# A minibinder for a response regulator receiver domain

A loop proline, flanked by a lysine and a phenylalanine, is the landmark of this site on the response regulator receiver domain-containing protein of Parapedobacter luteus. Nearby lies a helix bearing both hydrophobic and acidic side chains.

Target sequence: MNMSTKKTVVVLEDDVAIGELLEYLLTEENIEVKLFDRAVPFEREMEQLHADLYLLDIMLPDGDGYEICCKLRKREKTSHTPILLISAHFENIQNGCNAEGFIKKPFHIDELMNHVKRQLQ

The starting binder, 68 residues long, meets it with two helices: SRRPGESREEYRERRAKNQSSRDFFLLQIAFYEEDLASPEAGRAMKEKLRRVIRVEKFILAKVLRELR

Nothing here is measured, as every structure and every effect on binding is computed. Each round makes one substitution in the template, the best binder so far.

## The first helix and its neighbouring target surface

Binder F25 rests against target A17, I18 and L21. Is predicted binding lower or higher after F to W at position 25? Far lower. The model cannot place this variant with confidence, so its contacts are unknown. Tryptophan may simply be too bulky for the space.

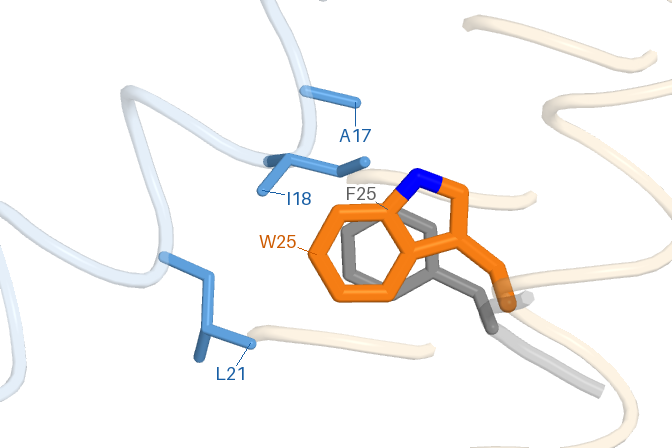
F to W at position 25, with the old side chain in gray, the new one in orange and target A17, I18 and L21 in blue. Here and below, any dashes link polar atoms that lie close in one sampled model; only those that persist from model to model count as bonds in the text.

Binder F24 spans target I18, L21, P106 and F107. What is F to V at position 24 likely to do to binding? Diminish it, the model predicts. Valine keeps only P106, and is probably too short to bridge the target's helix and loop.

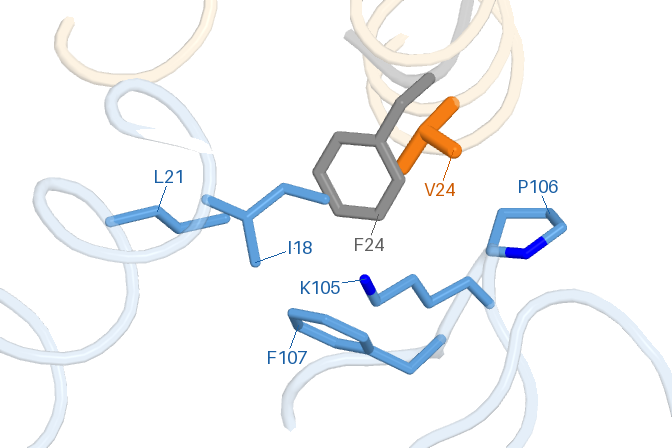
F to V at position 24, with target I18, L21, K105, P106 and F107.

Binder S21 hydrogen-bonds to target D15. Does S to T at position 21 compromise recognition of the target? No, predicted recognition improves, and T21 joins the template. Threonine keeps the bond and also nestles against D15, although binder F24 loses touch with target L21. The extra methyl group plausibly adds packing without displacing the hydroxyl.

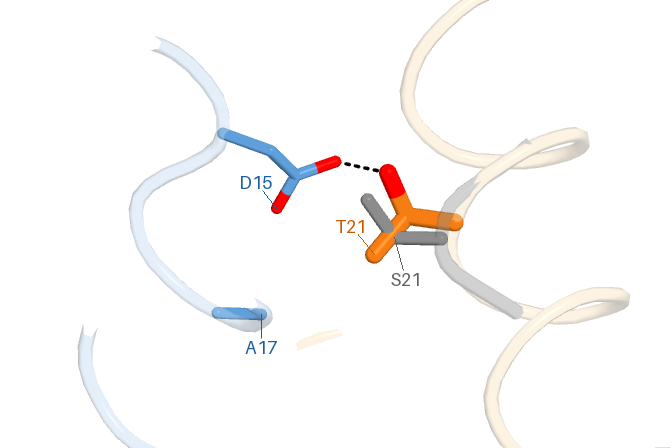
S to T at position 21, with target D15 and A17.

Is binding expected to be lower or higher after F to Y at position 25, where the ring meets target A17, I18 and L21? Much lower. Tyrosine retains A17 and L21 and hydrogen-bonds to the A17 backbone, but loses I18. Accommodating a polar hydroxyl may pull the ring out of its hydrophobic seat.

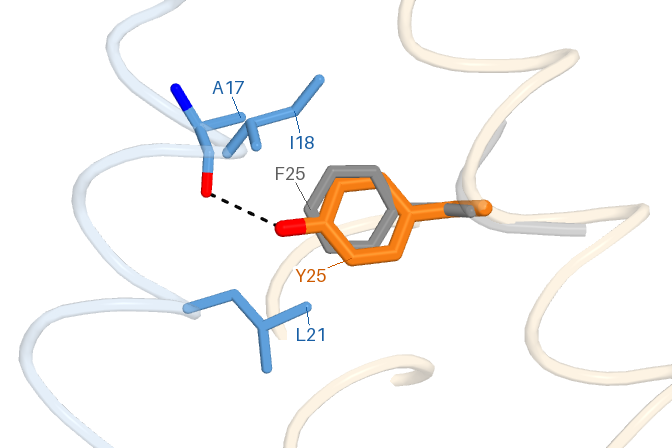
F to Y at position 25, with target A17, I18 and L21.

What is F to L at position 25, over those same three target residues, likely to do to binding? In the model, it weakens it. Leucine only grazes target A17, which suggests that being hydrophobic is not enough without the ring's reach.

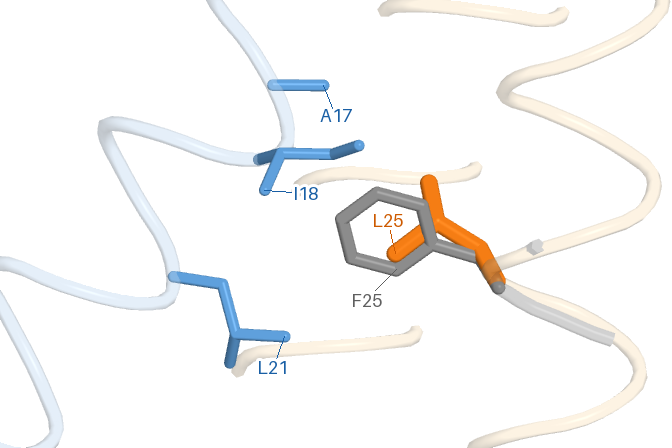
F to L at position 25, with target A17, I18 and L21.

Binder L27 leans on target P106. Does L to M at position 27 compromise recognition? No, predicted recognition is essentially unaffected, and the template keeps leucine. Methionine also meets P106, apparently serving equally well. Elsewhere, binder F24 regains target L21, while binder D35 loses a hydrogen bond to target H108.

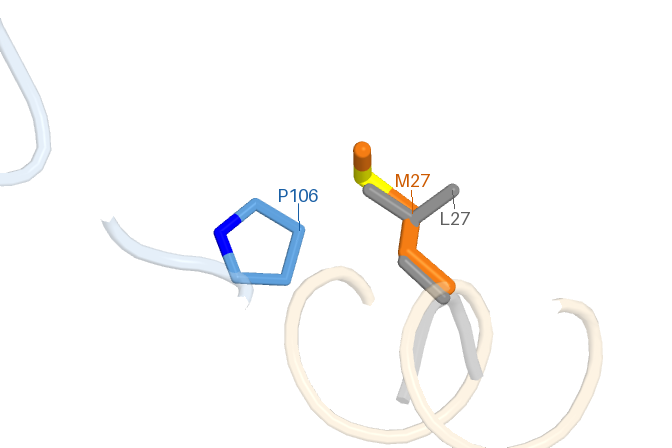
L to M at position 27, with target P106.

Is modelled binding lower or higher after F to P at position 25, the binder's contact with target A17, I18 and L21? Lower. Proline touches target D15, A17 and I18, and the binder shifts, losing the salt bridge from its K17 to target D14 and the hydrogen bond from its T21 to target D15. Proline's tendency to distort helices may contribute.

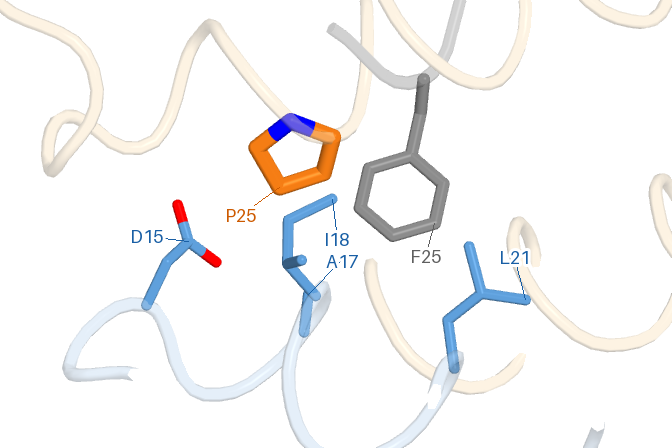
F to P at position 25, with target D15, A17, I18 and L21.

## Along the target's proline loop

Binder Q28 lies against target P106 and hydrogen-bonds to the backbone of target F107. What is Q to Y at position 28 likely to do to binding? It is predicted to diminish it. Tyrosine contacts target L21, P106 and F107 but lacks the backbone bond. Binder F24 also loses target P106 and F107, and binder Y32 its bond to the target I109 backbone, so the larger ring seems to unsettle its neighbours.

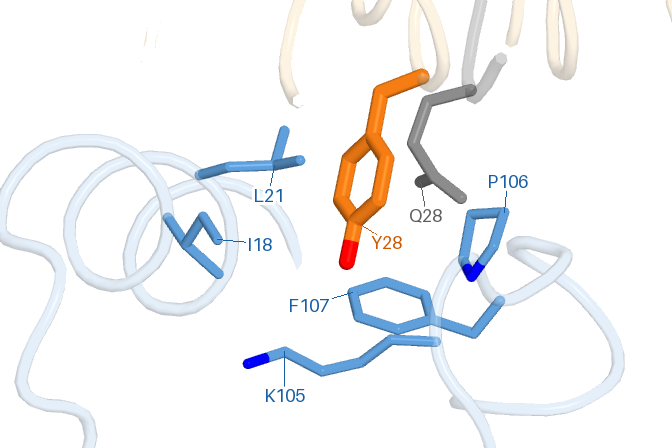
Q to Y at position 28, with target I18, L21, K105, P106 and F107.

In the template, binder F31 sits on target P106 and H108. Does F to L at position 31 compromise recognition? No, computed recognition improves, and L31 is carried forward alongside T21. Leucine touches target F107 and H108, and binder F24 recovers target L21. A smaller side chain may let the helix settle more comfortably along the loop.

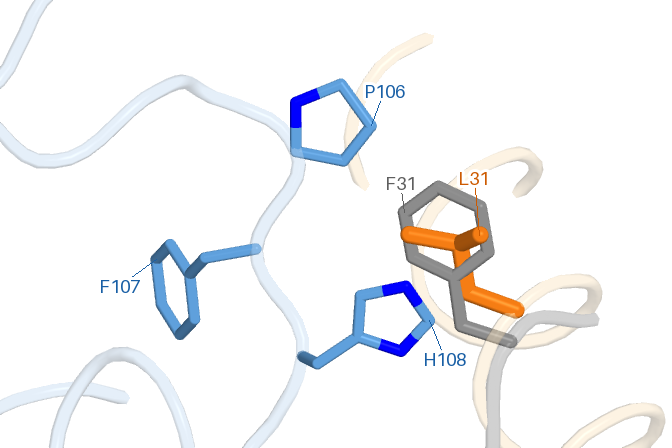
F to L at position 31, with target P106, F107 and H108.

## The acidic rim and the surface within it

Binder T21 both touches and hydrogen-bonds to target D15. Is predicted binding lower or higher after T to N at position 21? Far lower. Asparagine keeps a hydrogen bond but loses the packing, and binder K48 parts from target I109. The bond alone appears insufficient, perhaps because an amide fits less well than a compact hydroxyl.

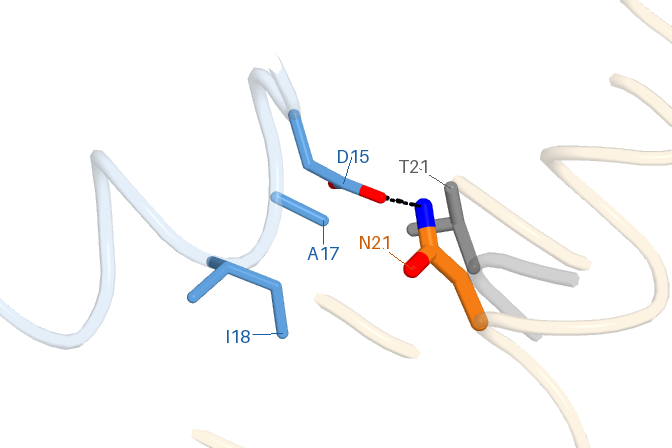
T to N at position 21, with target D15, A17 and I18.

On the second helix, binder V52 contacts target L25 and I109. What is V to R at position 52 likely to do to binding? Next to nothing, by prediction, so valine stays. Arginine lies against target L25 and E28 and forms salt bridges with target E28, E29 and D110. Meanwhile, binder F24 and L27 both leave target P106, which may offset those gains.

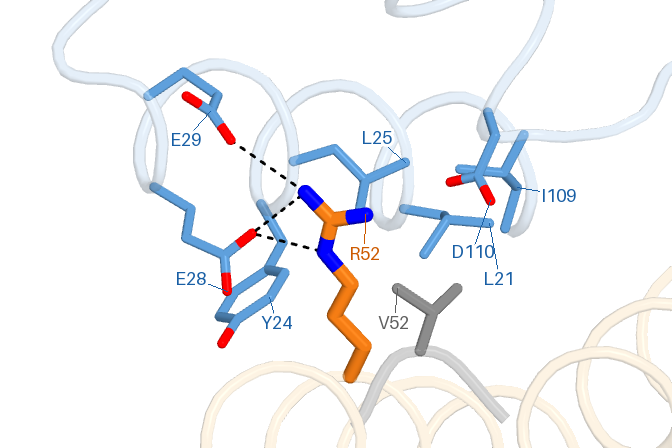
V to R at position 52, with target L25, E28, E29, I109 and D110 among the residues shown.

Binder K62 forms a salt bridge with target E20. Does K to R at position 62 compromise recognition? No, modelled recognition is about the same, and lysine remains. Arginine makes the same bridge, suggesting that either positive side chain will serve.

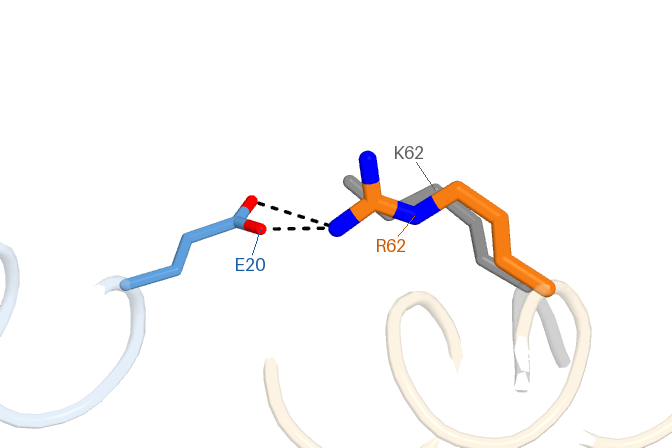
K to R at position 62, with target E20.

Is binding expected to be lower or higher after T to I at position 21, where threonine rests against and bonds to target D15? Much lower. Isoleucine still touches D15 but cannot hydrogen-bond through its side chain, and binder K48 again loses target I109. Setting a purely hydrophobic group beside a carboxylate is probably costly.

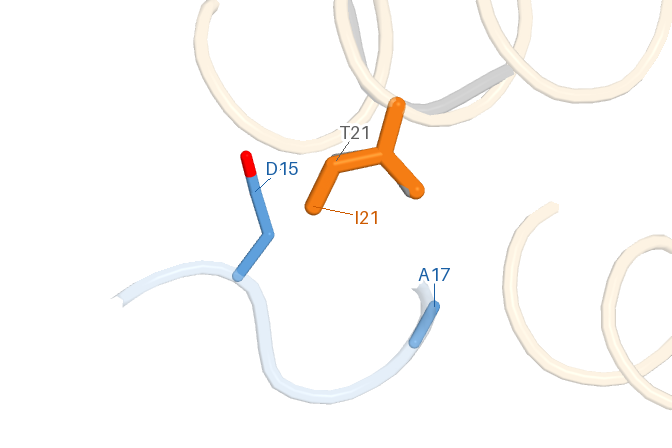
T to I at position 21, with target D15 and A17.

What is L to I at position 27, where leucine meets target P106, likely to do to binding? The prediction hardly changes, and leucine is retained. Isoleucine reaches P106 just as methionine does, so this contact seems tolerant of different hydrophobic shapes.

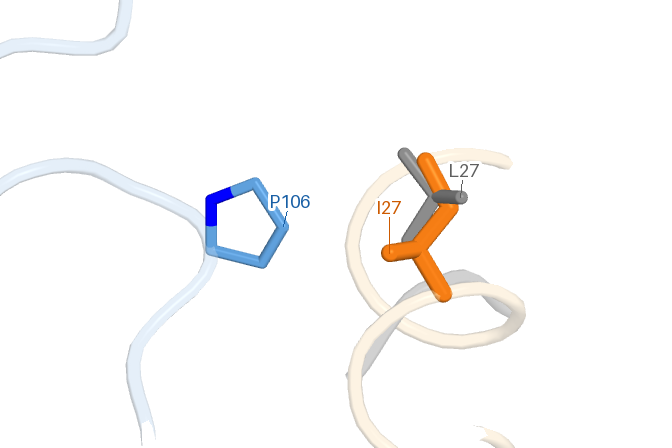
L to I at position 27, with target P106.

Binder K48 forms a salt bridge with target E29 and lies against target I109. Does K to N at position 48 compromise recognition? Yes, predicted recognition suffers. Asparagine makes no lasting contact with the target, and binder Y32 loses a hydrogen bond to the target F107 backbone. Lysine's length and charge probably both help here.

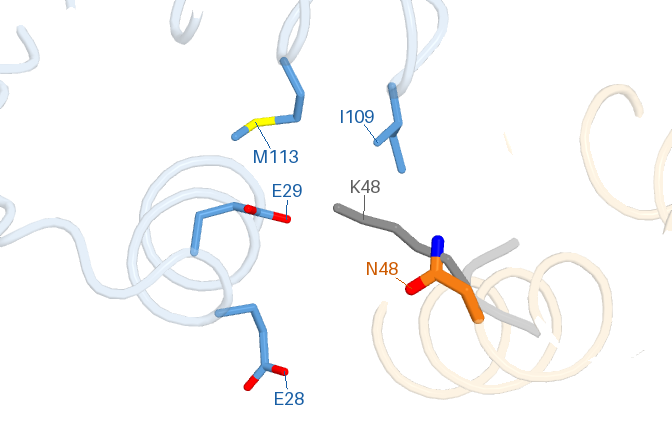
K to N at position 48, with target E28, E29, I109 and M113.

## The target helix and the loop leading into it

Binder F25 still covers target A17, I18 and L21. Is computed binding lower or higher after F to I at position 25? Far lower. Isoleucine reaches only A17, and neighbouring binder F24 loses target L21 and F107. A short, branched side chain appears to be a poor stand-in for the flat ring.

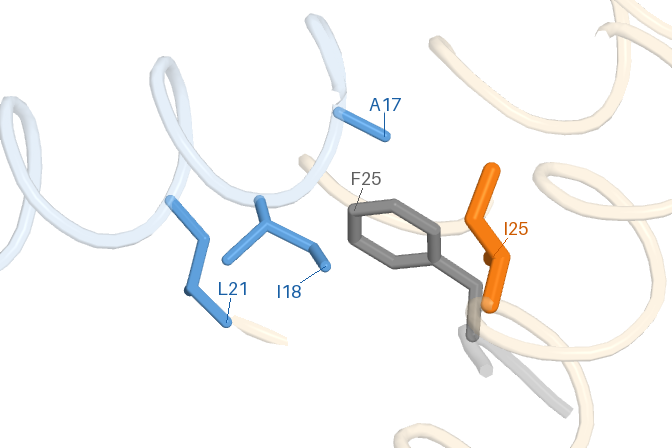
F to I at position 25, with target A17, I18 and L21.

Binder K17 pairs with target D14 in a salt bridge. What is K to Y at position 17 likely to do to binding? Essentially nothing in the model, so the template keeps lysine. Tyrosine hydrogen-bonds to the backbone of target D14 and V16 and rests on target D15, which may compensate for the lost bridge.

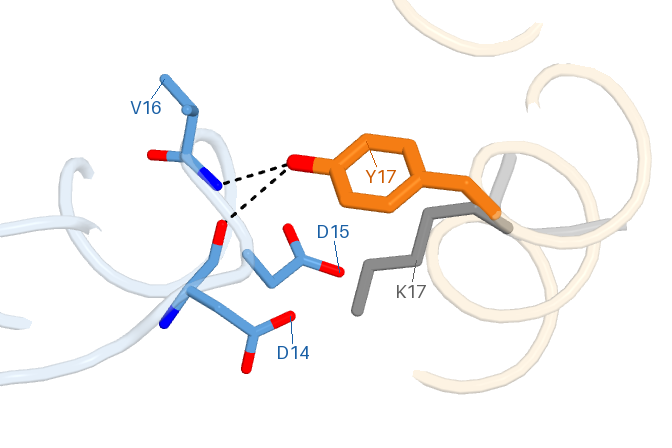
K to Y at position 17, with target D14, D15 and V16.

Binder E56 lies against target L21. Does E to K at position 56 compromise recognition? Yes, predicted recognition is severely compromised. Lysine still touches L21, while binder F24 and L27 leave target P106. The same rearrangement accompanies arginine at position 52 without a net penalty, so the contacts do not explain this result.

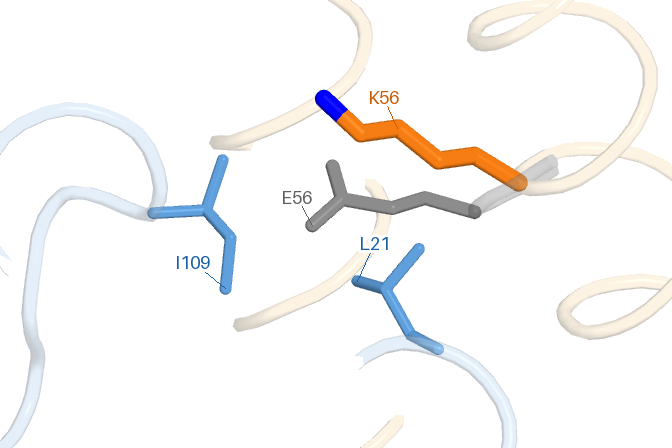
E to K at position 56, with target L21 and I109.

## The interface as a whole

The best design carries S to T at position 21 and F to L at position 31. It is predicted to bind far better than the starting design, and its interface is modelled with confidence.

Final sequence: SRRPGESREEYRERRAKNQSTRDFFLLQIALYEEDLASPEAGRAMKEKLRRVIRVEKFILAKVLRELR

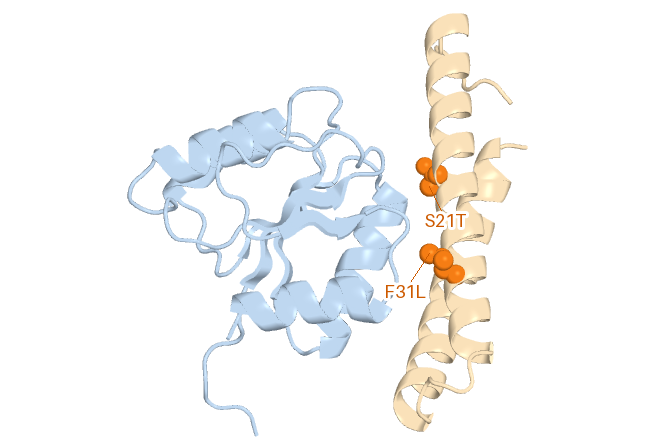
The final complex, with the target in pale blue, the binder in pale orange and binder T21 and L31 as orange spheres.

The predictions favor a hydrophobic centre built on binder F24 and F25, which together cover target A17, I18 and L21 and reach the P106 loop. Position 25 prefers phenylalanine to every alternative tried, whether larger, more polar or smaller. Beside target D15, binder position 21 favors a small side chain with a hydroxyl, threonine above serine. Along the target loop, the binder does better with glutamine than tyrosine at 28 and with leucine than phenylalanine at 31, while its Y32 supplies further bonds to the backbone.

On the binder's second helix, the predictions favor keeping K48 and E56. There is more freedom elsewhere in the binder: leucine, methionine or isoleucine at 27, lysine or tyrosine at 17, valine or arginine at 52, and lysine or arginine at 62. The modelled results argue against shrinking the central rings, removing the hydroxyl at 21, reversing the charge at 56, or assuming that extra salt bridges will strengthen binding.